# Nanobody recognition of a MIP18 family-like domain

The surface covered by the nanobody, on a bacterial MIP18 family-like domain-containing protein, had two adjoining parts. One was a loop carrying Val22, Pro24, Glu25 and Gly27. The other was a mostly helical stretch where the nonpolar Pro58, Met59, Leu62, Met66 and Ala70 lay among Glu61, Glu65, Ser69 and Arg73. All structures and outcomes described here were predicted by a model, and none was measured.

Target sequence: MTTEKQGAGSNPRVLDALRQVVDPELGINIVDLGLVYDSDVRDGLVHVRMTMTTPACPMEELLMEMVHSAILRELPEARSVDVDLVWDPAWNPEMMSPAAKAQLGRT

Starting nanobody: QVQLVESGGGLVQAGGSLRLSCAASGFIGSIDAAAWYRQAPGKQRELVAAIGRIGFTFYADFVKGRFTISRGNAKNTVYLQMNSLSVEDTAVYYCATYGEDEYGLSNKYWGQGTQVTVSS

Residues are numbered sequentially along each chain, without an antibody numbering scheme. The starting nanobody was the first working design, meaning the best so far, from which each new design was made and against which it was compared.

## The target loop and the neighbouring helix

G52Y+F56H, both in CDR2, left predicted affinity about the same. The binder's Gly52 had only grazed target Pro24, whereas Tyr52 lay against Val22, Pro24, Met59 and Met66 and hydrogen-bonded to the Val22 backbone. His56 met Val22 as Phe56 had. Elsewhere, binder Asp32 no longer sat near the like charge of target Glu25, but binder Arg53 lost its backbone hydrogen bond to Pro24. Gains and losses may have cancelled, and neither change was kept.

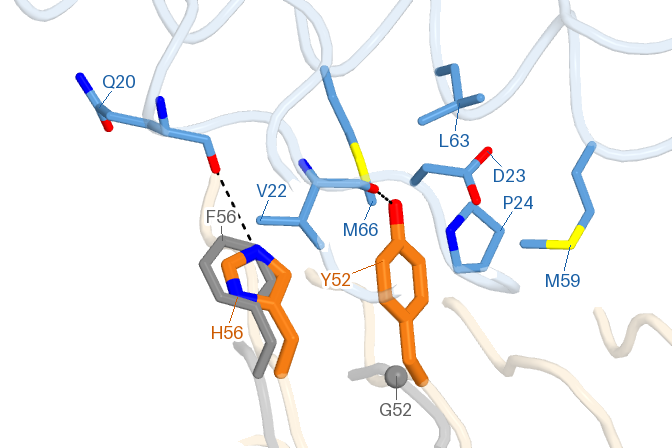
G52Y+F56H beside target Val22, Pro24, Met59 and Met66, with old side chains gray, new ones orange and target residues blue. These views use one predicted model apiece and draw its polar contacts as dashes; some don't hold up in repeat predictions, and the text doesn't count them.

D32I+A35L, in CDR1, was predicted to impair binding severely and was discarded. Binder Asp32 had been near target Glu25, and Ala35 had just reached target Leu62. The variant could not be placed reliably on the target, so no new contacts were available to explain the loss.

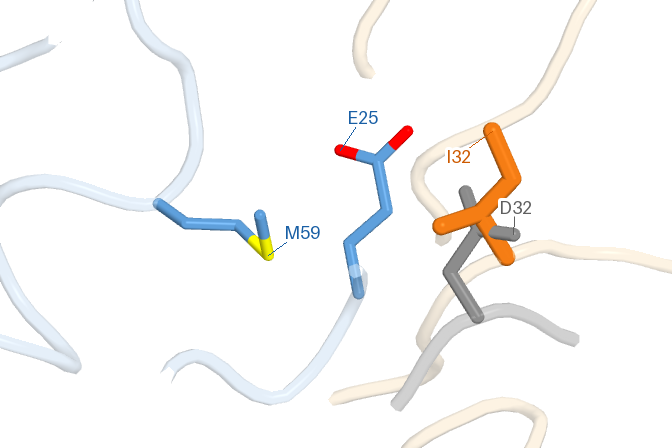
D32I with target Glu25 and Met59.

With F58I+Y98K, predicted affinity was far lower, and the starting design stayed. The binder's Phe58, in CDR2, had covered target Met66, Ser69 and Ala70, while its Tyr98, in CDR3, had rested on Pro58, Met59 and Leu62. No dependable complex emerged. Shrinking one aromatic side chain and replacing the other with a charge plausibly suited this largely nonpolar surface poorly.

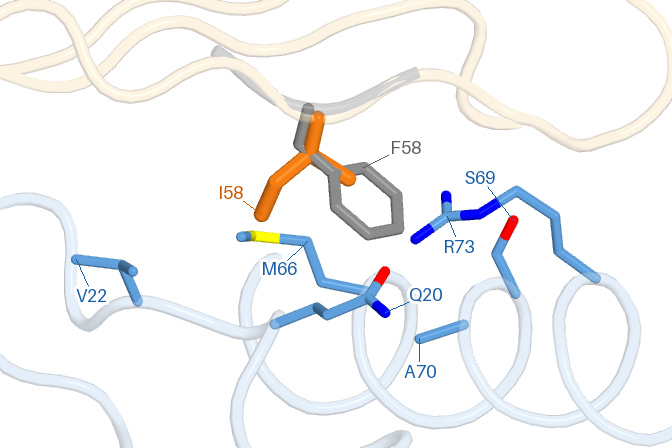
F58I laid onto the earlier design's pose, with target Met66, Ser69, Ala70 and Arg73.

D32I+F56N made the modelled interaction stronger and became the working design. In place of an acid near target Glu25, Ile32 offered a nonpolar side chain that touched Glu25 and Met59. Asn56 maintained the contact with target Val22. The binder's Arg53 now lay against Glu25 and formed a salt bridge with it, and its Ile54 reached Gly27. Relief of charge repulsion was a likely contributor, although neither change was tested alone. Because Ile32 was tolerated here, A35L became the likelier cause of the earlier loss.

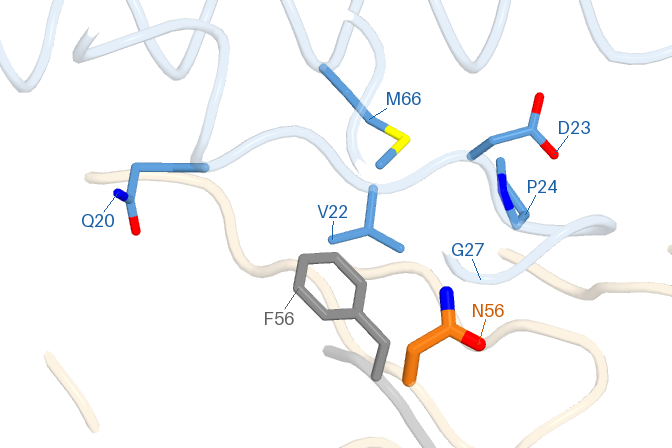
F56N with target Val22, Pro24 and Gly27.

## The two ends of the helical stretch

S106Y, in CDR3, was predicted to improve binding and was carried forward. Binder Ser106 had made only slight contact with target Pro58, but the tyrosine spread over both Pro58 and Met59. Farther away, the binder's Asp61 gained a backbone hydrogen bond to target Ser69. The broad ring probably helped by covering nonpolar surface that serine was too short to reach.

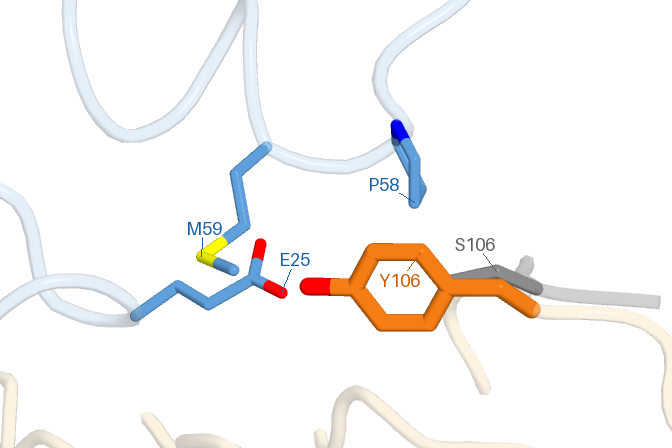
S106Y with target Glu25, Pro58 and Met59.

The F58P design was expected to be a much weaker binder and was set aside. Binder Phe58 had lain on target Met66, Ser69 and Ala70, and with proline the model found no convincing bound arrangement. This single change showed that the position was sensitive. Proline both removes the aromatic ring and constrains the backbone, so either effect could have been responsible.

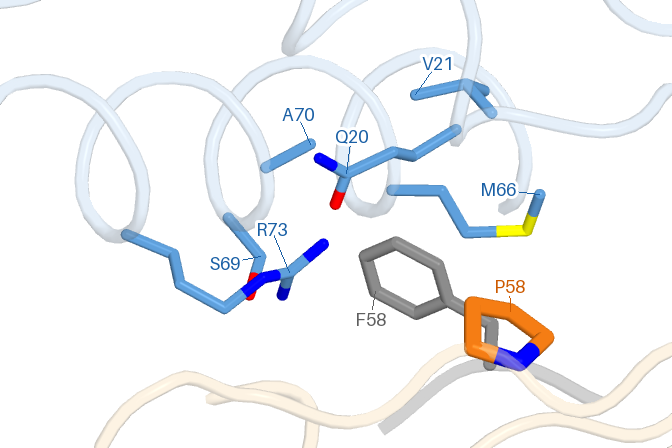
F58P with target Met66, Ser69, Ala70 and Arg73.

## Around target Pro24 and Glu25

I32E+R53I lowered predicted affinity and was not retained. Glu32 gave up the isoleucine's contacts with target Glu25 and Met59 and put a negative charge back beside Glu25. Ile53 preserved the backbone bond to target Pro24 and still touched Glu25, but lacked the arginine's salt bridge and its hydrogen bond to the Glu25 backbone. Both changes made the binder more negative next to an acid, which may explain the result.

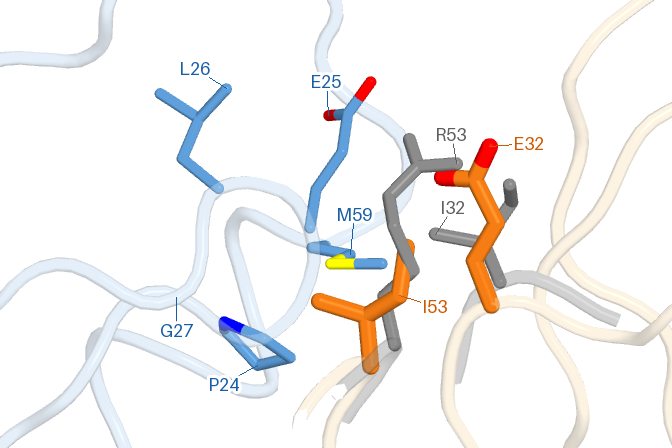
I32E+R53I with target Pro24, Glu25 and Met59.

Predicted affinity was higher with A50V+K108R, which became the working design. In CDR2, Ala50 had contacted only target Leu62, while valine, with two more methyl groups, also reached Pro24 and Met66. In CDR3, Arg108 formed a salt bridge to target Glu61 just as lysine had. Better filling of the space between target loop and helix was a reasonable explanation, but the arginine could also have contributed.

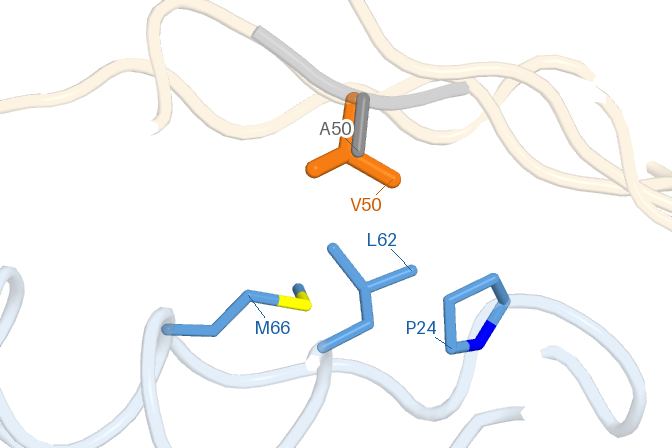
A50V with target Pro24, Leu62 and Met66.

V50Y+Y106W weakened the modelled interaction greatly, and both changes were dropped. In the working design, Val50 sat against target Pro24, Leu62 and Met66, and Tyr106 now touched target Glu25 and Pro58, with a hydrogen bond to Glu25. The variant had no trustworthy placement. Tyrosine may have been too bulky for the valine's space, and tryptophan would have removed the hydroxyl at 106.

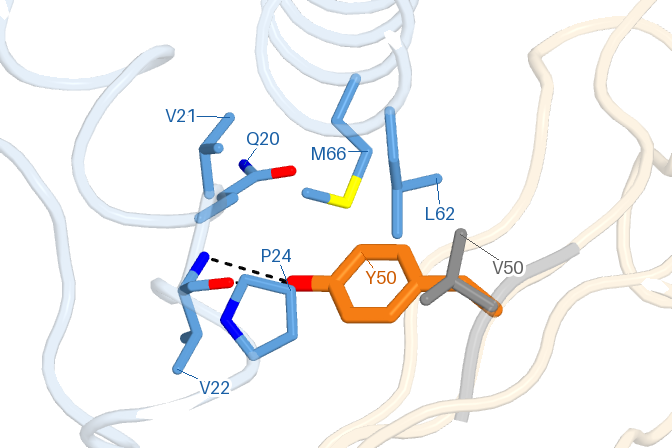
V50Y with target Pro24, Leu62 and Met66.

G52S was expected to hurt binding badly, so glycine stayed. Serine made fuller contact with target Pro24 than glycine had, yet binder Val50 lost touch with that proline, Arg53 lost its backbone bond to it, and Ile54 left target Gly27. New contacts from binder Arg108, including a salt bridge to target Glu65, did not compensate. A side chain at 52 probably disturbed the close fit of CDR2 against the target loop. The earlier Tyr52 design had lost the same backbone bond, but its broad new contacts may have offset the cost.

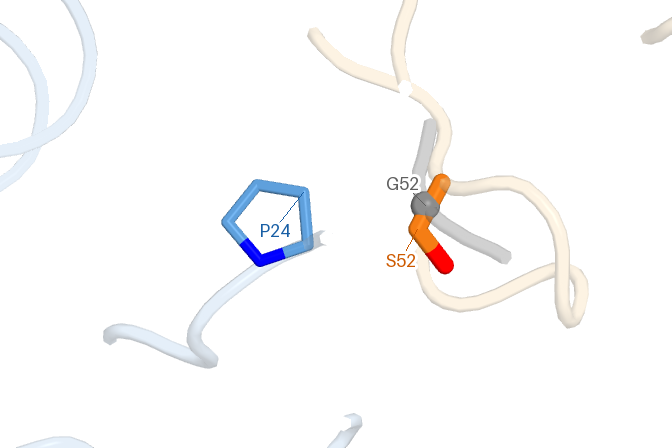
G52S with target Pro24.

R53T+N56W was predicted to impair binding and was left behind. The working design's Arg53 by now had no salt bridge, but still hydrogen-bonded to the backbones of target Pro24 and Glu25. Thr53 bonded to both as well, and Trp56 extended the asparagine's contact with target Val22 to Val21 and Met66. However, binder Val50 parted from Pro24, and binder Tyr106 lost its hold on Glu25. These losses elsewhere may have outweighed the local gains.

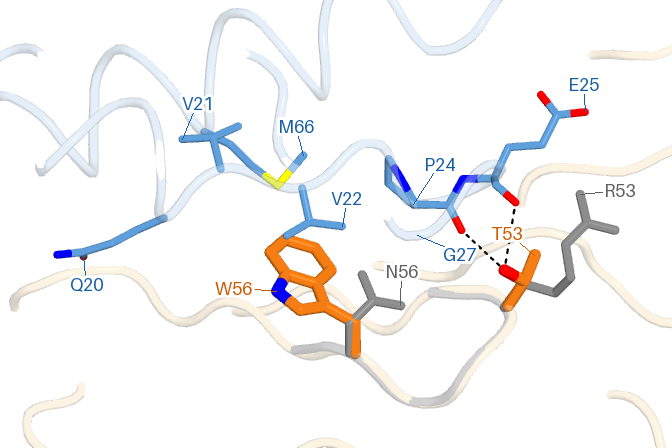
R53T+N56W with target Val21, Val22, Pro24, Glu25 and Met66.

R53S+Y106H gave lower predicted affinity, leaving the working design in place. Like arginine, Ser53 hydrogen-bonded to the target backbone at Pro24 and Glu25. His106 only brushed target Pro58 and lacked the tyrosine's contacts with Glu25, while binder Phe58 lost a contact it had acquired with target Arg73. The contacts pointed toward the loss of Tyr106, although removing a positive charge near Glu25 might also have mattered.

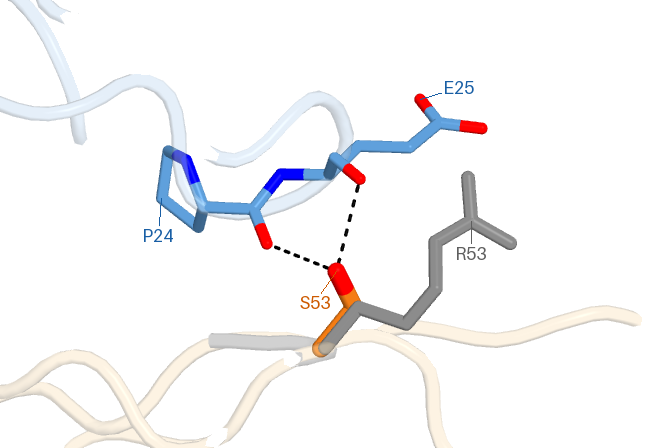
R53S with target Pro24 and Glu25.

## The rim and the nonpolar centre

N107G, in CDR3, made no appreciable difference to predicted affinity and was not adopted. Asparagine and glycine alike scarcely reached target Pro58, suggesting that this side chain contributed little to the interface.

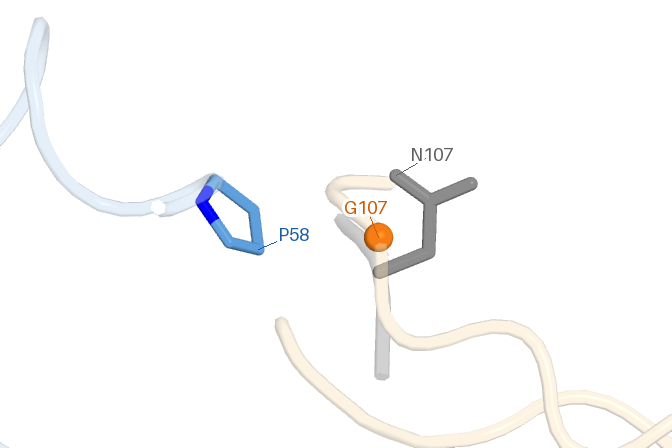
N107G with target Pro58.

The modelled interaction became weaker with I32R+F58W, and neither change was kept. Arg32 touched target Glu25 as isoleucine had and added a salt bridge. Trp58 retained the phenylalanine's contacts with target Met66 and Ser69 but not those with Ala70 and Arg73. Binder Leu47, Asn56 and Tyr106 also lost their packing against target Met66, Val22 and Glu25, respectively. The larger side chains may have unsettled the fit by more than an ion pair could repay.

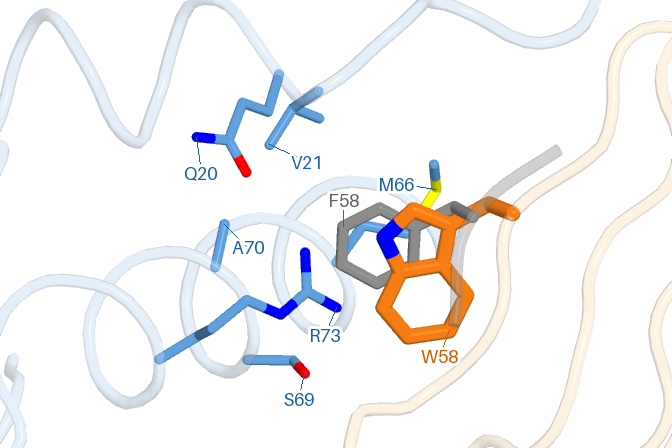
F58W with target Met66, Ser69, Ala70 and Arg73.

V50A+G52D was expected to be a far weaker binder and was discarded. Where valine had spanned target Pro24, Leu62 and Met66, Ala50 hardly reached Leu62. Asp52 traded the glycine's marginal contact with Pro24 for a marginal one with Val22. As with G52S, binder Arg53 lost its backbone bond to Pro24 and Ile54 left Gly27. Binder Tyr37 also no longer rested on target Glu65. The pattern again suggested a displaced CDR2, perhaps compounded by the smaller residue at 50.

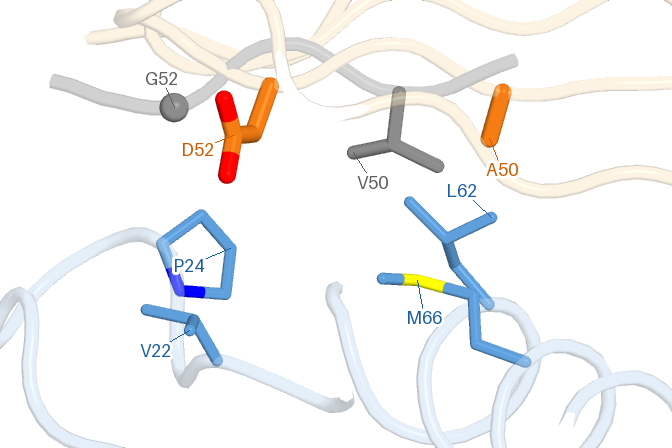
V50A+G52D with target Val22, Pro24, Leu62 and Met66.

F58M+Y98T sharply lowered predicted affinity and was not carried forward. It removed the binder rings that had covered target Met66, Ser69, Ala70 and Arg73 at one end of the helical stretch and Pro58, Met59 and Leu62 at the other. The variant's position was too uncertain to describe. Flexible methionine and short threonine were presumably poor substitutes for flat aromatic surfaces, though their effects could not be separated.

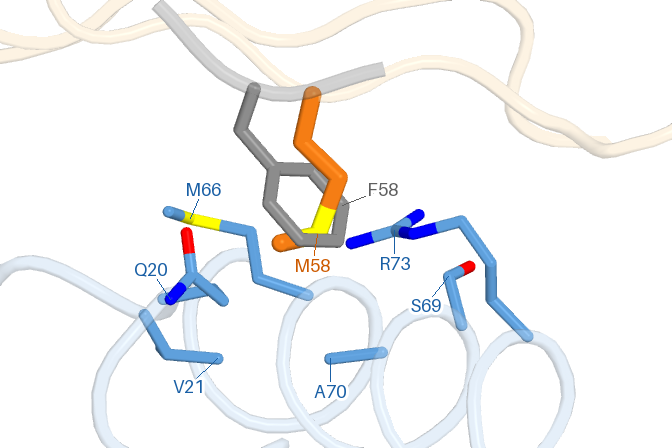
F58M with target Met66, Ser69, Ala70 and Arg73.

## The interface as a whole

The best design combined D32I+A50V+F56N+S106Y+K108R. Its predicted affinity was far higher than that of the starting nanobody, and its interface was modelled with confidence.

Final nanobody: QVQLVESGGGLVQAGGSLRLSCAASGFIGSIIAAAWYRQAPGKQRELVAVIGRIGNTFYADFVKGRFTISRGNAKNTVYLQMNSLSVEDTAVYYCATYGEDEYGLYNRYWGQGTQVTVSS

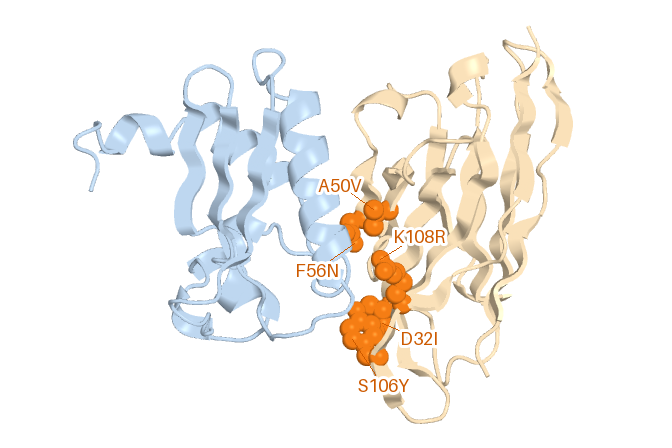
The whole final complex, with the target pale blue, the binder pale orange and side chains that differ from the start as orange spheres.

Along the target's helical stretch, the predictions favored aromatic cover from binder Phe58, Tyr98 and Tyr106, with the compact, nonpolar Val50 between helix and loop. Single changes supported the choices at 58 and 106, whereas 50 and 98 were only changed alongside other positions. Binder Arg108 supplied a positive charge for target Glu61. The binder's Tyr37, Leu47, Tyr59 and Asp61 also contacted the helix but were never varied.

At the target loop, the predictions favored nonpolar Ile32 beside Glu25, and Gly52 with Arg53, which bonded backbone to backbone with target Pro24. A modest side chain such as Asn56 sufficed against target Val22. They argued against an acid at binder position 32, serine or aspartate at 52, and proline at 58. On the less certain evidence of paired changes, they also disfavored leucine at 35, a large ring at 50, and replacement of Arg53, Phe58, Tyr98 or Tyr106.